The target is an anti-sigma-B factor antagonist from Pseudomonadota, and the sequence used here may be one domain of the full protein. The binder is a nanobody of 113 residues. Every structure and every outcome below was computed, not measured at the bench, so whether any of these designs binds in reality is unknown. Residues are numbered sequentially along each chain, not by an antibody numbering scheme.

Target sequence: MDISLHEDGARCAVALAGALDIYAAESLRAALLDALSRHAALDLDLSGVDEIDSAGLQVLMAAKALAGAEGGELTMRGHSPAVLEVLELTRLQGYFGDPVVELGAAAREGN

Starting nanobody sequence: QVQLQESGGGLVQPGGSLRLSCAASGTNLRGKIVGWYRQAPGKERELVASIISEDMINYAESVEGRFTISRDNVKNTLYLQMNSLKPEDTAMYYCRDVSTRSWGQGTQVTVSS

A model of the two together, with the target as the first chain:
Amino acid sequence: MDISLHEDGARCAVALAGALDIYAAESLRAALLDALSRHAALDLDLSGVDEIDSAGLQVLMAAKALAGAEGGELTMRGHSPAVLEVLELTRLQGYFGDPVVELGAAAREGN
Amino acid sequence: QVQLQESGGGLVQPGGSLRLSCAASGTNLRGKIVGWYRQAPGKERELVASIISEDMINYAESVEGRFTISRDNVKNTLYLQMNSLKPEDTAMYYCRDVSTRSWGQGTQVTVSS
């Protein structure tokens, strides 16, 4: 799991690449806390996430909760096919407030 | 290389039971998001049951109370126990490791009197 921070004016994008699993949890938490210390609003870019397991899903939920607890917000975007499938199975699209109406074009890669 | 191999399908009378197995290799199913899907002739593939986590298991409304999904982490195998089978359960059944986005080859279940 690679994590990159990209500041663009008043916003900070946190970009993820690779497998989102338990091994990514500490690195992501540390990056989010660092970014939240300087920005109230973060964008989590999920376009590079090619694998997500049960622990990875819990990490995403914890990140959303952490941002809220720190008085900020975390918006998820660029959902990869792997992430979209998991959100559909779990019916968590509404929990994250993400645009899922475009799933048909990206998420239908029936592999 | 992730490989998923389904077995346990066959011909069964209405009201009968079958147990499907999905043996995994090249991946460890422990901690993965996994599920069973089915596709009947002329229909789209649909979710039957999924394990999101050890505490979160979902079933399609049409099979709830009749089917049970389970996972044996020692044998690295996913199961689907199908009871009270109906003709409308006739389909090709597929194992999916959602986390790695891998499909099995499918096993046919035919419920016919």
């Amino acid at each position: 799991m690679d994590i990159s921070l990209h500041e663009d004016g008043a916003r900070c994008a946190v970009a993820l690449a690779g497998a989102l699993d338990i091994y990514a949890a500490e690195s992501l938490r540390a990056a989010l806390l660092d970014a939240l210390s300087r920005h109230a609003a973060l964008d989590l870019d999920l376009s590079g996430v090619d694998e997500i397991d049960s622990a990875g899903l819990q990490v995403l939920m914890a990140a959303k909760a952490l941002a809220g607890a720190e008085g900020g917000e975390l918006t998820m975007r660029g959902h990869s096919p792997a992430v979209l499938e998991v959100l559909e199975l779990t019916r968590l699209q509404g929990y994250f407030g993400d645009p899922v109406v475009e799933l048909g074009a990206a998420a239908r890669e029936g592999n | 290389q992730v490989q998923l191999q389904e077995s346990g399908g066959g011909l069964v009378q209405p009201g009968g039971s079958l147990r499907l197995s999905c043996a995994a290799s090249g991946t460890n199913l422990r901690g993965k998001i996994v599920g069973w899907y089915r596709q009947a002739p002329g229909k789209e593939r649909e979710l039957v049951a999924s394990i999101i986590s050890e505490d979160m298991i979902n079933y399609a409304e049409s099979v709830e109370g009749r089917f049970t999904i389970s996972r044996d982490n020692v044998k690295n195998t996913l199961y689907l126990q199908m009871n009270s089978l109906k003709p409308e359960d006739t389909a090709m059944y597929y194992c999916r490791d959602v986390s790695t986005r891998s499909w099995g080859q499918g096993t046919q279940v035919t419920v016919s009197s």

The starting design was modelled on a surface built from two helical stretches of the target and the loops beside them. One stretch includes Ser54, Leu57 and Gln58; the other runs from Pro81 to Leu92, with Arg91 in a loop. All three binding loops of the nanobody (CDR1, CDR2 and CDR3) took part. In CDR1, the backbone of binder Gly31 hydrogen-bonded to target Ser54, while Ile33 lay against Asp53, Ser54 and Val86. In CDR2, Ile52 touched Thr90 and the Asn58 side chain hydrogen-bonded to the backbone of Leu89. In CDR3, Arg96 formed a salt bridge with Glu85, Val98 sat against Glu85 and Leu89, Ser99 hydrogen-bonded to the backbone of Ile52, and Arg101 rested on Ala82. Framework residue Leu47 added a contact with Leu89.

Each candidate below was built on the best design at that point, called the reference.

## Candidate 1: positions 52, 53 and 98

This candidate carried three substitutions: methionine in place of Ile52, threonine in place of Ser53, and alanine in place of Val98. It outperformed the starting design in silico and became the new reference. Ile52 had touched only Thr90 with its side chain; Met52 reached Ser54, Leu57, Gln58 and Thr90, perhaps because its side chain is longer. Thr53 stayed at the margin, near Ser54 and Gln58. Ala98 kept the contact with Glu85 but gave up the one with Leu89, which binder Tyr37 now touched. Ser50 also gained a side-chain hydrogen bond to the backbone of Leu89. Since the three changes arrived together, the gain can't be assigned to any one of them.

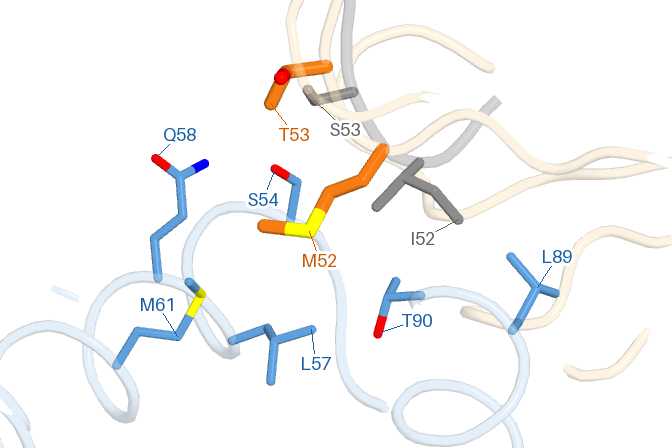
Methionine in place of Ile52 and threonine in place of Ser53, with old side chains gray, new ones orange, and target residues including Ser54, Leu57, Gln58 and Thr90 blue. Each close-up shows one of several predicted models, with close polar atoms joined by dashes; some don't hold up in repeat predictions, and the text doesn't count them.

## Candidate 2: position 98

Here the single substitution was phenylalanine in place of Ala98. Predicted affinity fell sharply, and the reference stayed as it was. Ala98, in CDR3, had been a small contact against target Glu85. With phenylalanine there, the model no longer settled on a trustworthy placement, so its contacts can't be read. A likely reason is size: the aromatic ring is far bulkier than alanine's methyl group.

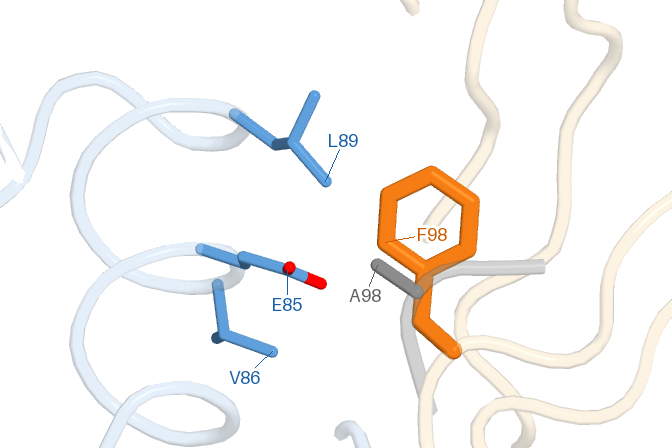
Phenylalanine in place of Ala98, shown with target residues Glu85, Val86 and Leu89.

## Candidate 3: position 50

The substitution was leucine in place of Ser50, in CDR2. It underperformed the reference in silico by a wide margin and was not kept. The Ser50 side chain had hydrogen-bonded to the backbone of target Leu89 while also resting against that residue. Leucine has no group that can make such a bond, which may be why the model lost a reliable binding position altogether.

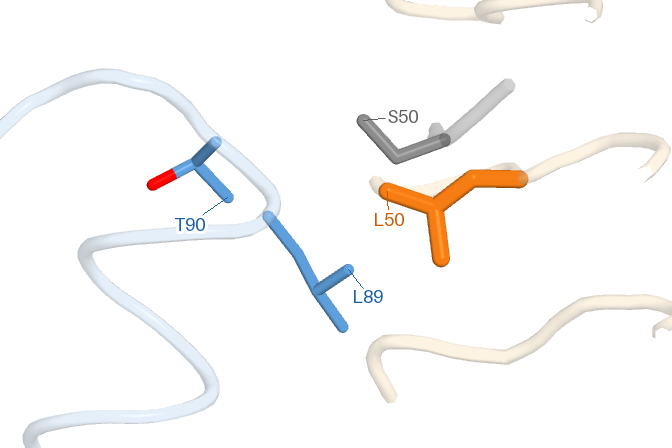
Leucine in place of Ser50, shown with target residues Leu89 and Thr90.

## Candidate 4: position 34

This candidate placed isoleucine in place of Val34, at the end of CDR1. Predicted affinity dropped a long way, and the reference was unchanged. Val34 had only grazed target Leu89, and Ile34 held no lasting contact of its own. The visible losses were elsewhere: Ser99 gave up both its hydrogen bond to the backbone of Ile52 and its contact with Asp53, and Met56 left Leu92. Ala98 gained a contact with Val86. How one extra carbon at position 34 led to all this isn't clear from the contacts.

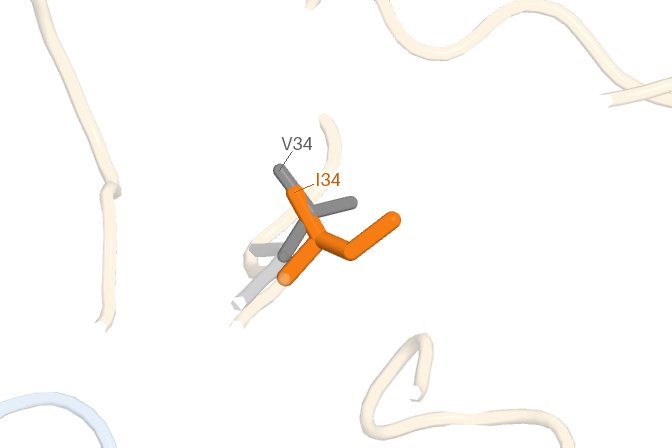
Isoleucine in place of Val34, with no target residue close enough to be drawn.

## Candidate 5: position 56

Phenylalanine in place of Met56, in CDR2, was the only substitution. The candidate underperformed in silico, and the reference carried on without it. Met56 had touched target Met61 and Leu92. Phe56 kept Leu92 and exchanged Met61 for Thr90, while neighbouring Met52 lost its contact with Gln58. One nonpolar side chain had replaced another, and the stiffer aromatic ring may have fitted this edge less well.

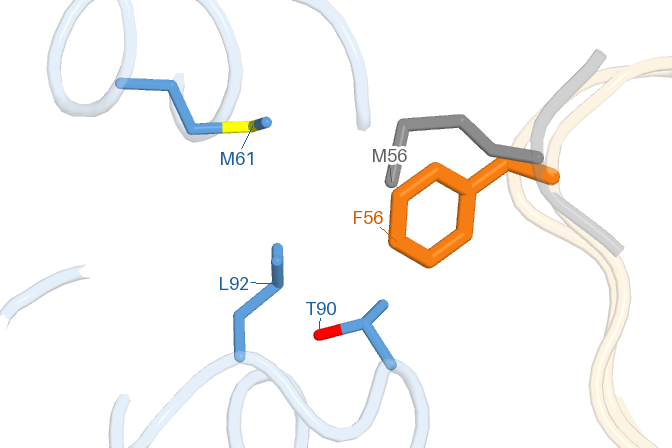
Phenylalanine in place of Met56, shown with target residues Met61, Thr90 and Leu92.

## Candidate 6: positions 33, 53 and 101

Three substitutions were made together: valine in place of Ile33, arginine in place of Thr53, and proline in place of Arg101. Predicted affinity fell heavily, so none was carried forward. In the reference, Ile33 touched Asp53, Ser54, Leu57 and Val86; Thr53 sat lightly by Ser54 and Gln58; and Arg101 rested on Ala82. The new model gave no dependable placement at any of these positions. Proline removes the long, charged side chain of Arg101, but this candidate alone can't show which change did the harm.

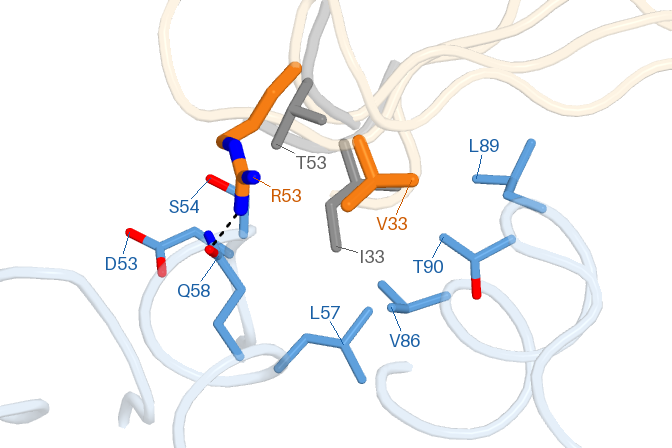
Valine in place of Ile33 and arginine in place of Thr53, shown with target residues including Asp53, Ser54, Leu57 and Val86.

## Candidate 7: positions 32, 96 and 100

The substitutions were asparagine in place of Lys32, histidine in place of Arg96, and tyrosine in place of Thr100. Together they underperformed the reference in silico and were set aside. Asn32 made the same faint contact with target Asp53 that Lys32 had made. Tyr100 settled more fully against Glu51 than Thr100 had. His96, however, lost the salt bridge to Glu85 and only brushed Glu85 and Leu89. Arg101 moved onto Glu85, Met52 gained a backbone hydrogen bond to Ser54, and Ala98 reached Val86. The lost charge pairing is a plausible cause of the decline, though the three changes weren't separated.

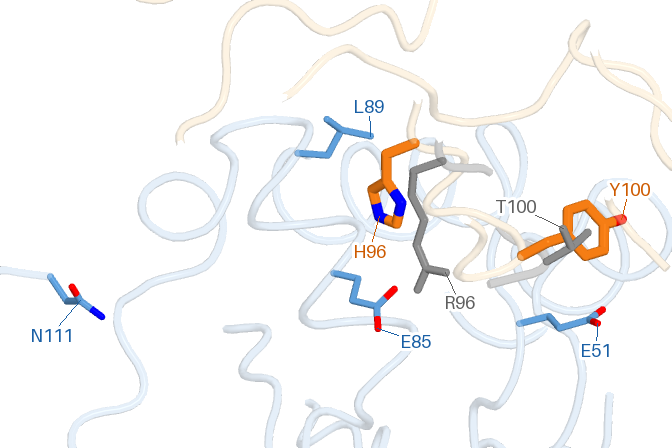
Histidine in place of Arg96 and tyrosine in place of Thr100, shown with target residues Glu51, Glu85, Leu89 and Asn111.

## Candidate 8: position 101

Asparagine in place of Arg101, in CDR3, was tested alone. Predicted affinity fell, and arginine stayed in the reference. Arg101 had rested against target Ala82, whereas Asn101 found no stable partner. Asparagine's shorter side chain probably couldn't cover the same ground.

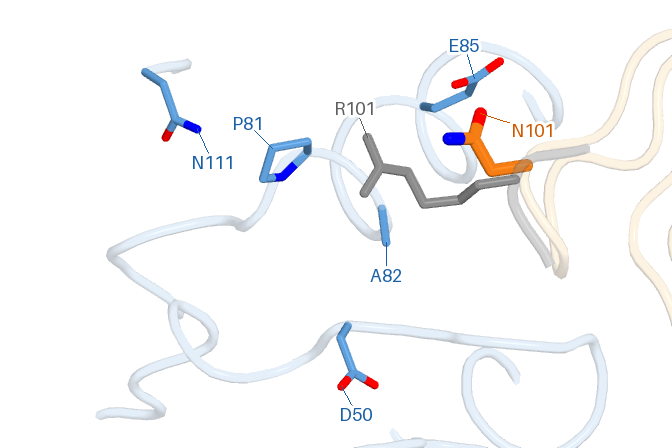
Asparagine in place of Arg101, shown with target residues including Asp50, Pro81, Ala82 and Glu85.

## Candidate 9: position 34

This time the substitution was leucine in place of Val34. The candidate outperformed the reference in silico and replaced it. The contacts say little about why: Leu34 grazed target Leu89 just as Val34 had. Isoleucine, with the same number of atoms, had done badly here, so size alone can't account for the difference. The shape of the side chain may matter, but the model doesn't establish how.

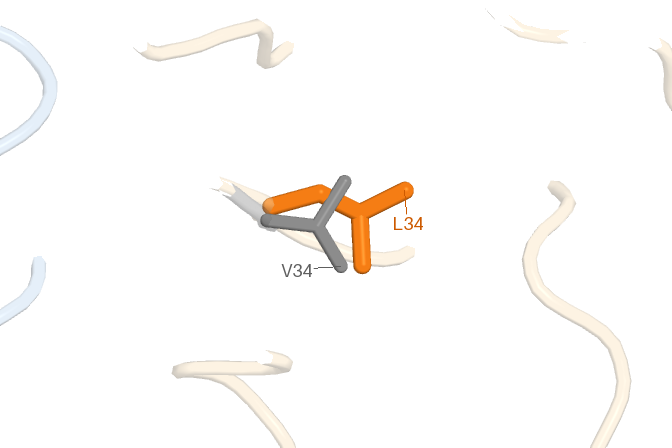
Leucine in place of Val34, with no target residue close enough to be drawn.

## Candidate 10: position 35

Tyrosine in place of Gly35, at the end of CDR1, was the single substitution. It underperformed in silico by a large margin, leaving the reference in place. Gly35 had come only lightly near target Leu89. Once tyrosine was added, no credible binding arrangement emerged. Glycine has no side chain, so a large aromatic one may simply have lacked room.

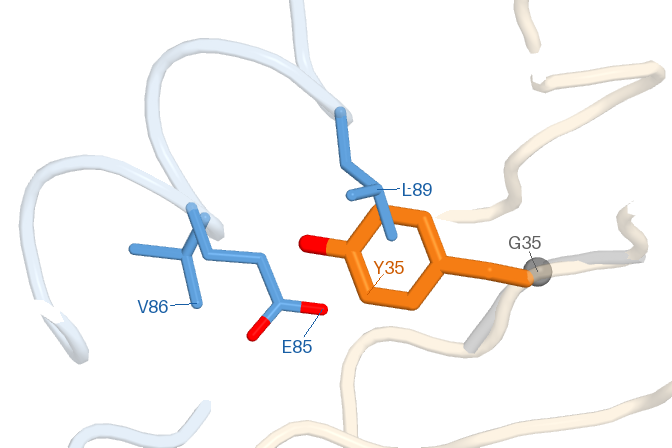
Tyrosine in place of Gly35, laid onto the earlier design's pose, with target residues Glu85, Val86 and Leu89.

## Candidate 11: position 34

The substitution was tryptophan in place of Leu34. Predicted affinity fell steeply, and leucine was retained. Like Leu34, Trp34 made only a marginal contact with target Leu89. The recorded contacts therefore don't explain so large a drop.

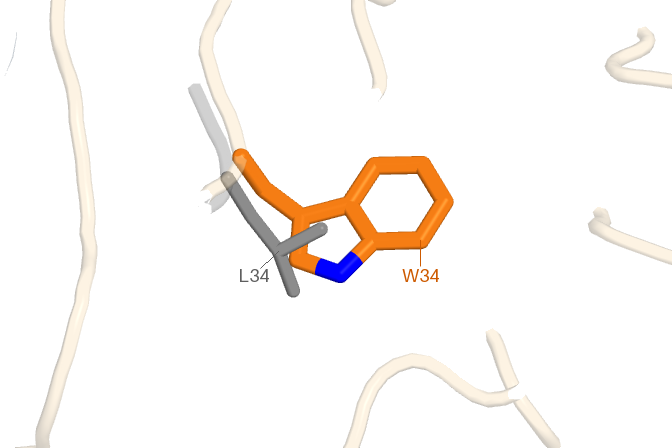
Tryptophan in place of Leu34, with no target residue close enough to be drawn.

## Candidate 12: position 101

Asparagine in place of Arg101 was tried again, now in the reference containing Leu34. The candidate underperformed in silico, and the substitution was again left out. In this background Arg101 touched both Pro81 and Ala82 of the target, and Asn101 held neither. The repeat fits the earlier inference that a shorter side chain falls short here.

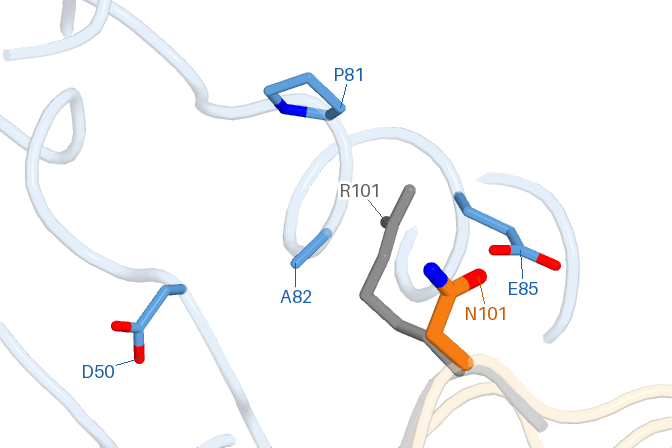
Asparagine in place of Arg101, shown with target residues Asp50, Pro81, Ala82 and Glu85.

## Candidate 13: positions 59, 98 and 99

Three substitutions came together: phenylalanine in place of Tyr59, valine in place of Ala98, and phenylalanine in place of Ser99. Predicted affinity dropped severely, and the reference kept its original residues. Tyr59 had used its backbone to hydrogen-bond to target Arg91, Ala98 had touched Glu85, and the Ser99 side chain had hydrogen-bonded to the backbone of Ile52 while resting on Asp53. None of these could be traced in the new model, which lacked a reliable placement. Phenylalanine can't make the side-chain hydrogen bond of Ser99, a possible contributor, but the changes were never tested apart.

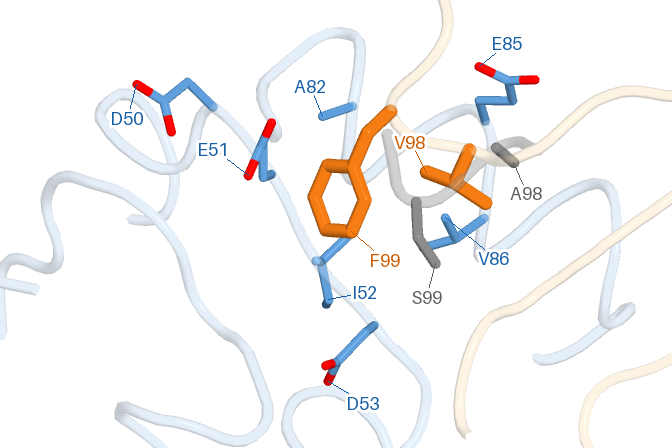
Phenylalanine in place of Ser99 and valine in place of Ala98, laid onto the earlier design's pose, with target residues including Ile52, Asp53 and Glu85.

## Candidate 14: position 33

Valine in place of Ile33 was now tested by itself. It underperformed the reference in silico, so isoleucine remained. Ile33 had touched target Asp53, Ser54, Leu57 and Val86; Val33 kept only Val86 and added Leu89. The Gly31 backbone gained a further hydrogen bond to Ser54, which didn't make up the difference. Valine is one carbon smaller, and that may have cost it reach across this surface.

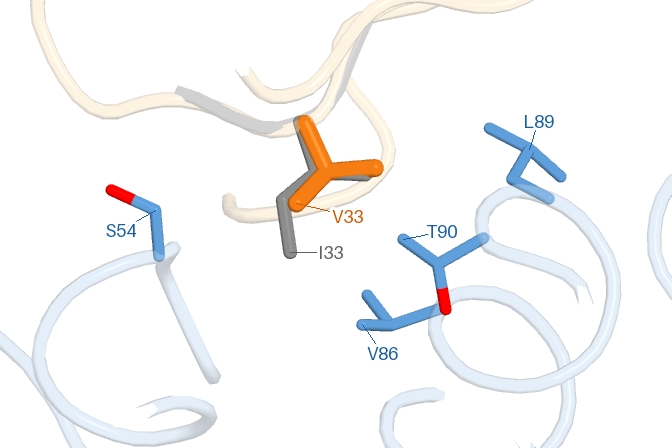
Valine in place of Ile33, with the old binder laid onto the new pose and target residues Ser54, Val86, Leu89 and Thr90.

## Candidate 15: positions 31, 50 and 101

The substitutions were glutamine in place of Gly31, methionine in place of Ser50, and glutamate in place of Arg101. As a set they sent predicted affinity down sharply, and none was adopted. They replaced a glycine whose backbone paired with the backbone of target Ser54, a serine whose side chain hydrogen-bonded to the backbone of Leu89, and an arginine resting on Pro81 and Ala82. No convincing pose remained. Methionine lacks the hydroxyl group of Ser50, which may have contributed, but the blame can't be divided.

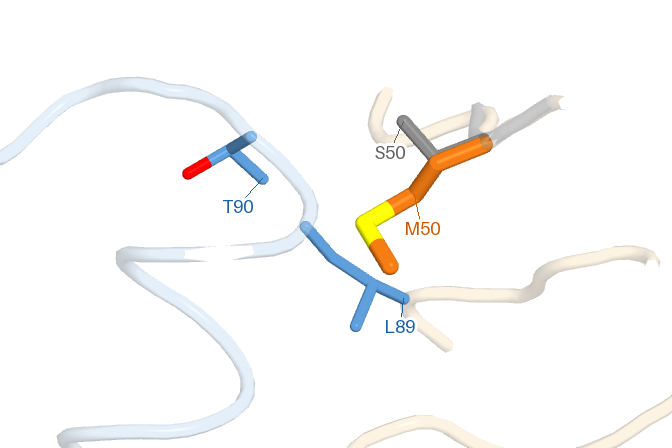
Methionine in place of Ser50, laid onto the earlier design's pose, with target residues Leu89 and Thr90.

## Candidate 16: position 56

This candidate had asparagine in place of Met56. It outperformed the reference in silico and took its place. Met56 had touched only target Leu92. Asn56 instead rested on Thr90 and used its side chain to hydrogen-bond to that residue's backbone. Ile33 also gained a contact with Leu89. There were costs: Met52 lost Leu57 and Gln58, and Arg101 lost Pro81. The new polar contact is a reasonable explanation for the net gain.

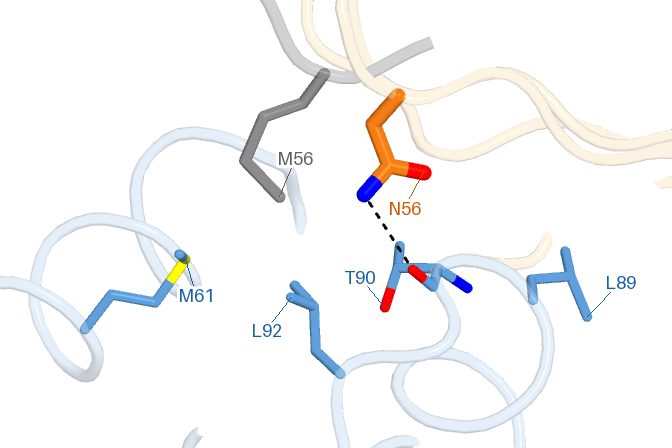
Asparagine in place of Met56, shown with target residues Met61, Leu89, Thr90 and Leu92.

## Candidate 17: position 35

Leucine in place of Gly35 was the lone substitution. Predicted affinity fell by a large amount, and glycine stayed. Gly35 had again been only lightly placed near target Leu89, and the leucine version produced no pose worth interpreting. As with tyrosine, the added bulk is the likeliest problem.

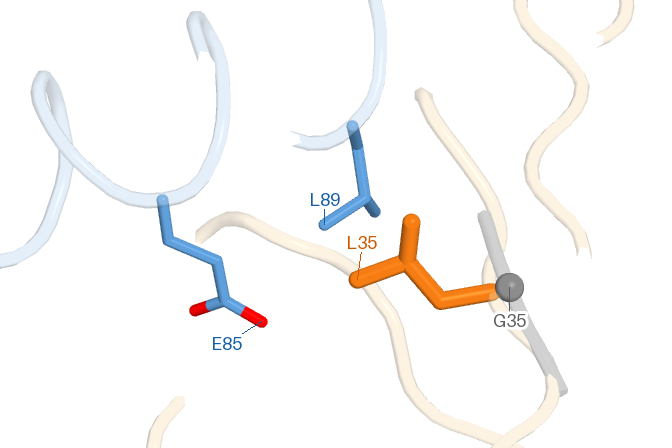
Leucine in place of Gly35, laid onto the earlier design's pose, with target residues Glu85 and Leu89.

## The best design

The best design was therefore candidate 16, which combined Met52, Thr53, Ala98, Leu34 and Asn56. It outperformed the starting nanobody in silico by a wide margin, and its interface was modelled with confidence.

Final nanobody sequence: QVQLQESGGGLVQPGGSLRLSCAASGTNLRGKILGWYRQAPGKERELVASIMTEDNINYAESVEGRFTISRDNVKNTLYLQMNSLKPEDTAMYYCRDASTRSWGQGTQVTVSS

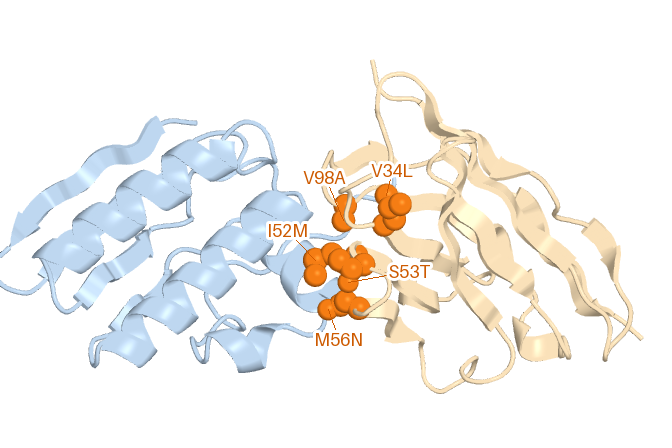
The whole final complex, with the target pale blue, the binder pale orange, and the side chains that differ from the start shown as orange spheres.

## What this target wants from a binder

The predictions favor a binder that uses small polar side chains to reach the exposed backbone around target Leu89 and Thr90. In the final model, Ser50 and Asn58 hydrogen-bonded to the backbone of Leu89, and Asn56 did the same at Thr90. Leucine at position 50 was strongly disfavored, and at position 56 asparagine did better than methionine, which had done better than phenylalanine.

Between these polar contacts, the surface favored a nonpolar side chain of the right size. Ile33 spanned Asp53, Ser54, Val86, Leu89 and Thr90, and trimming it to valine alone lowered predicted affinity. Met52 touched Ser54 and Thr90, though its benefit was never separated from that of Thr53 and Ala98.

Target Glu85 called for positive charge. Arg96 met it with a salt bridge, and losing that bridge coincided with a decline, though two other changes came with it. Arg101 is better supported: asparagine lowered predicted affinity in two backgrounds, so a long side chain over Ala82 appears worth keeping.

Some positions called for restraint. Gly35 tolerated neither tyrosine nor leucine, and phenylalanine at position 98 was heavily disfavored, so bulk is best avoided at both. Position 34 favored leucine over valine, isoleucine and tryptophan, for reasons the contacts don't reveal. Gly31 and Ser99 also made hydrogen bonds that look worth preserving, but they were changed only alongside other residues, so their individual importance remains unsettled.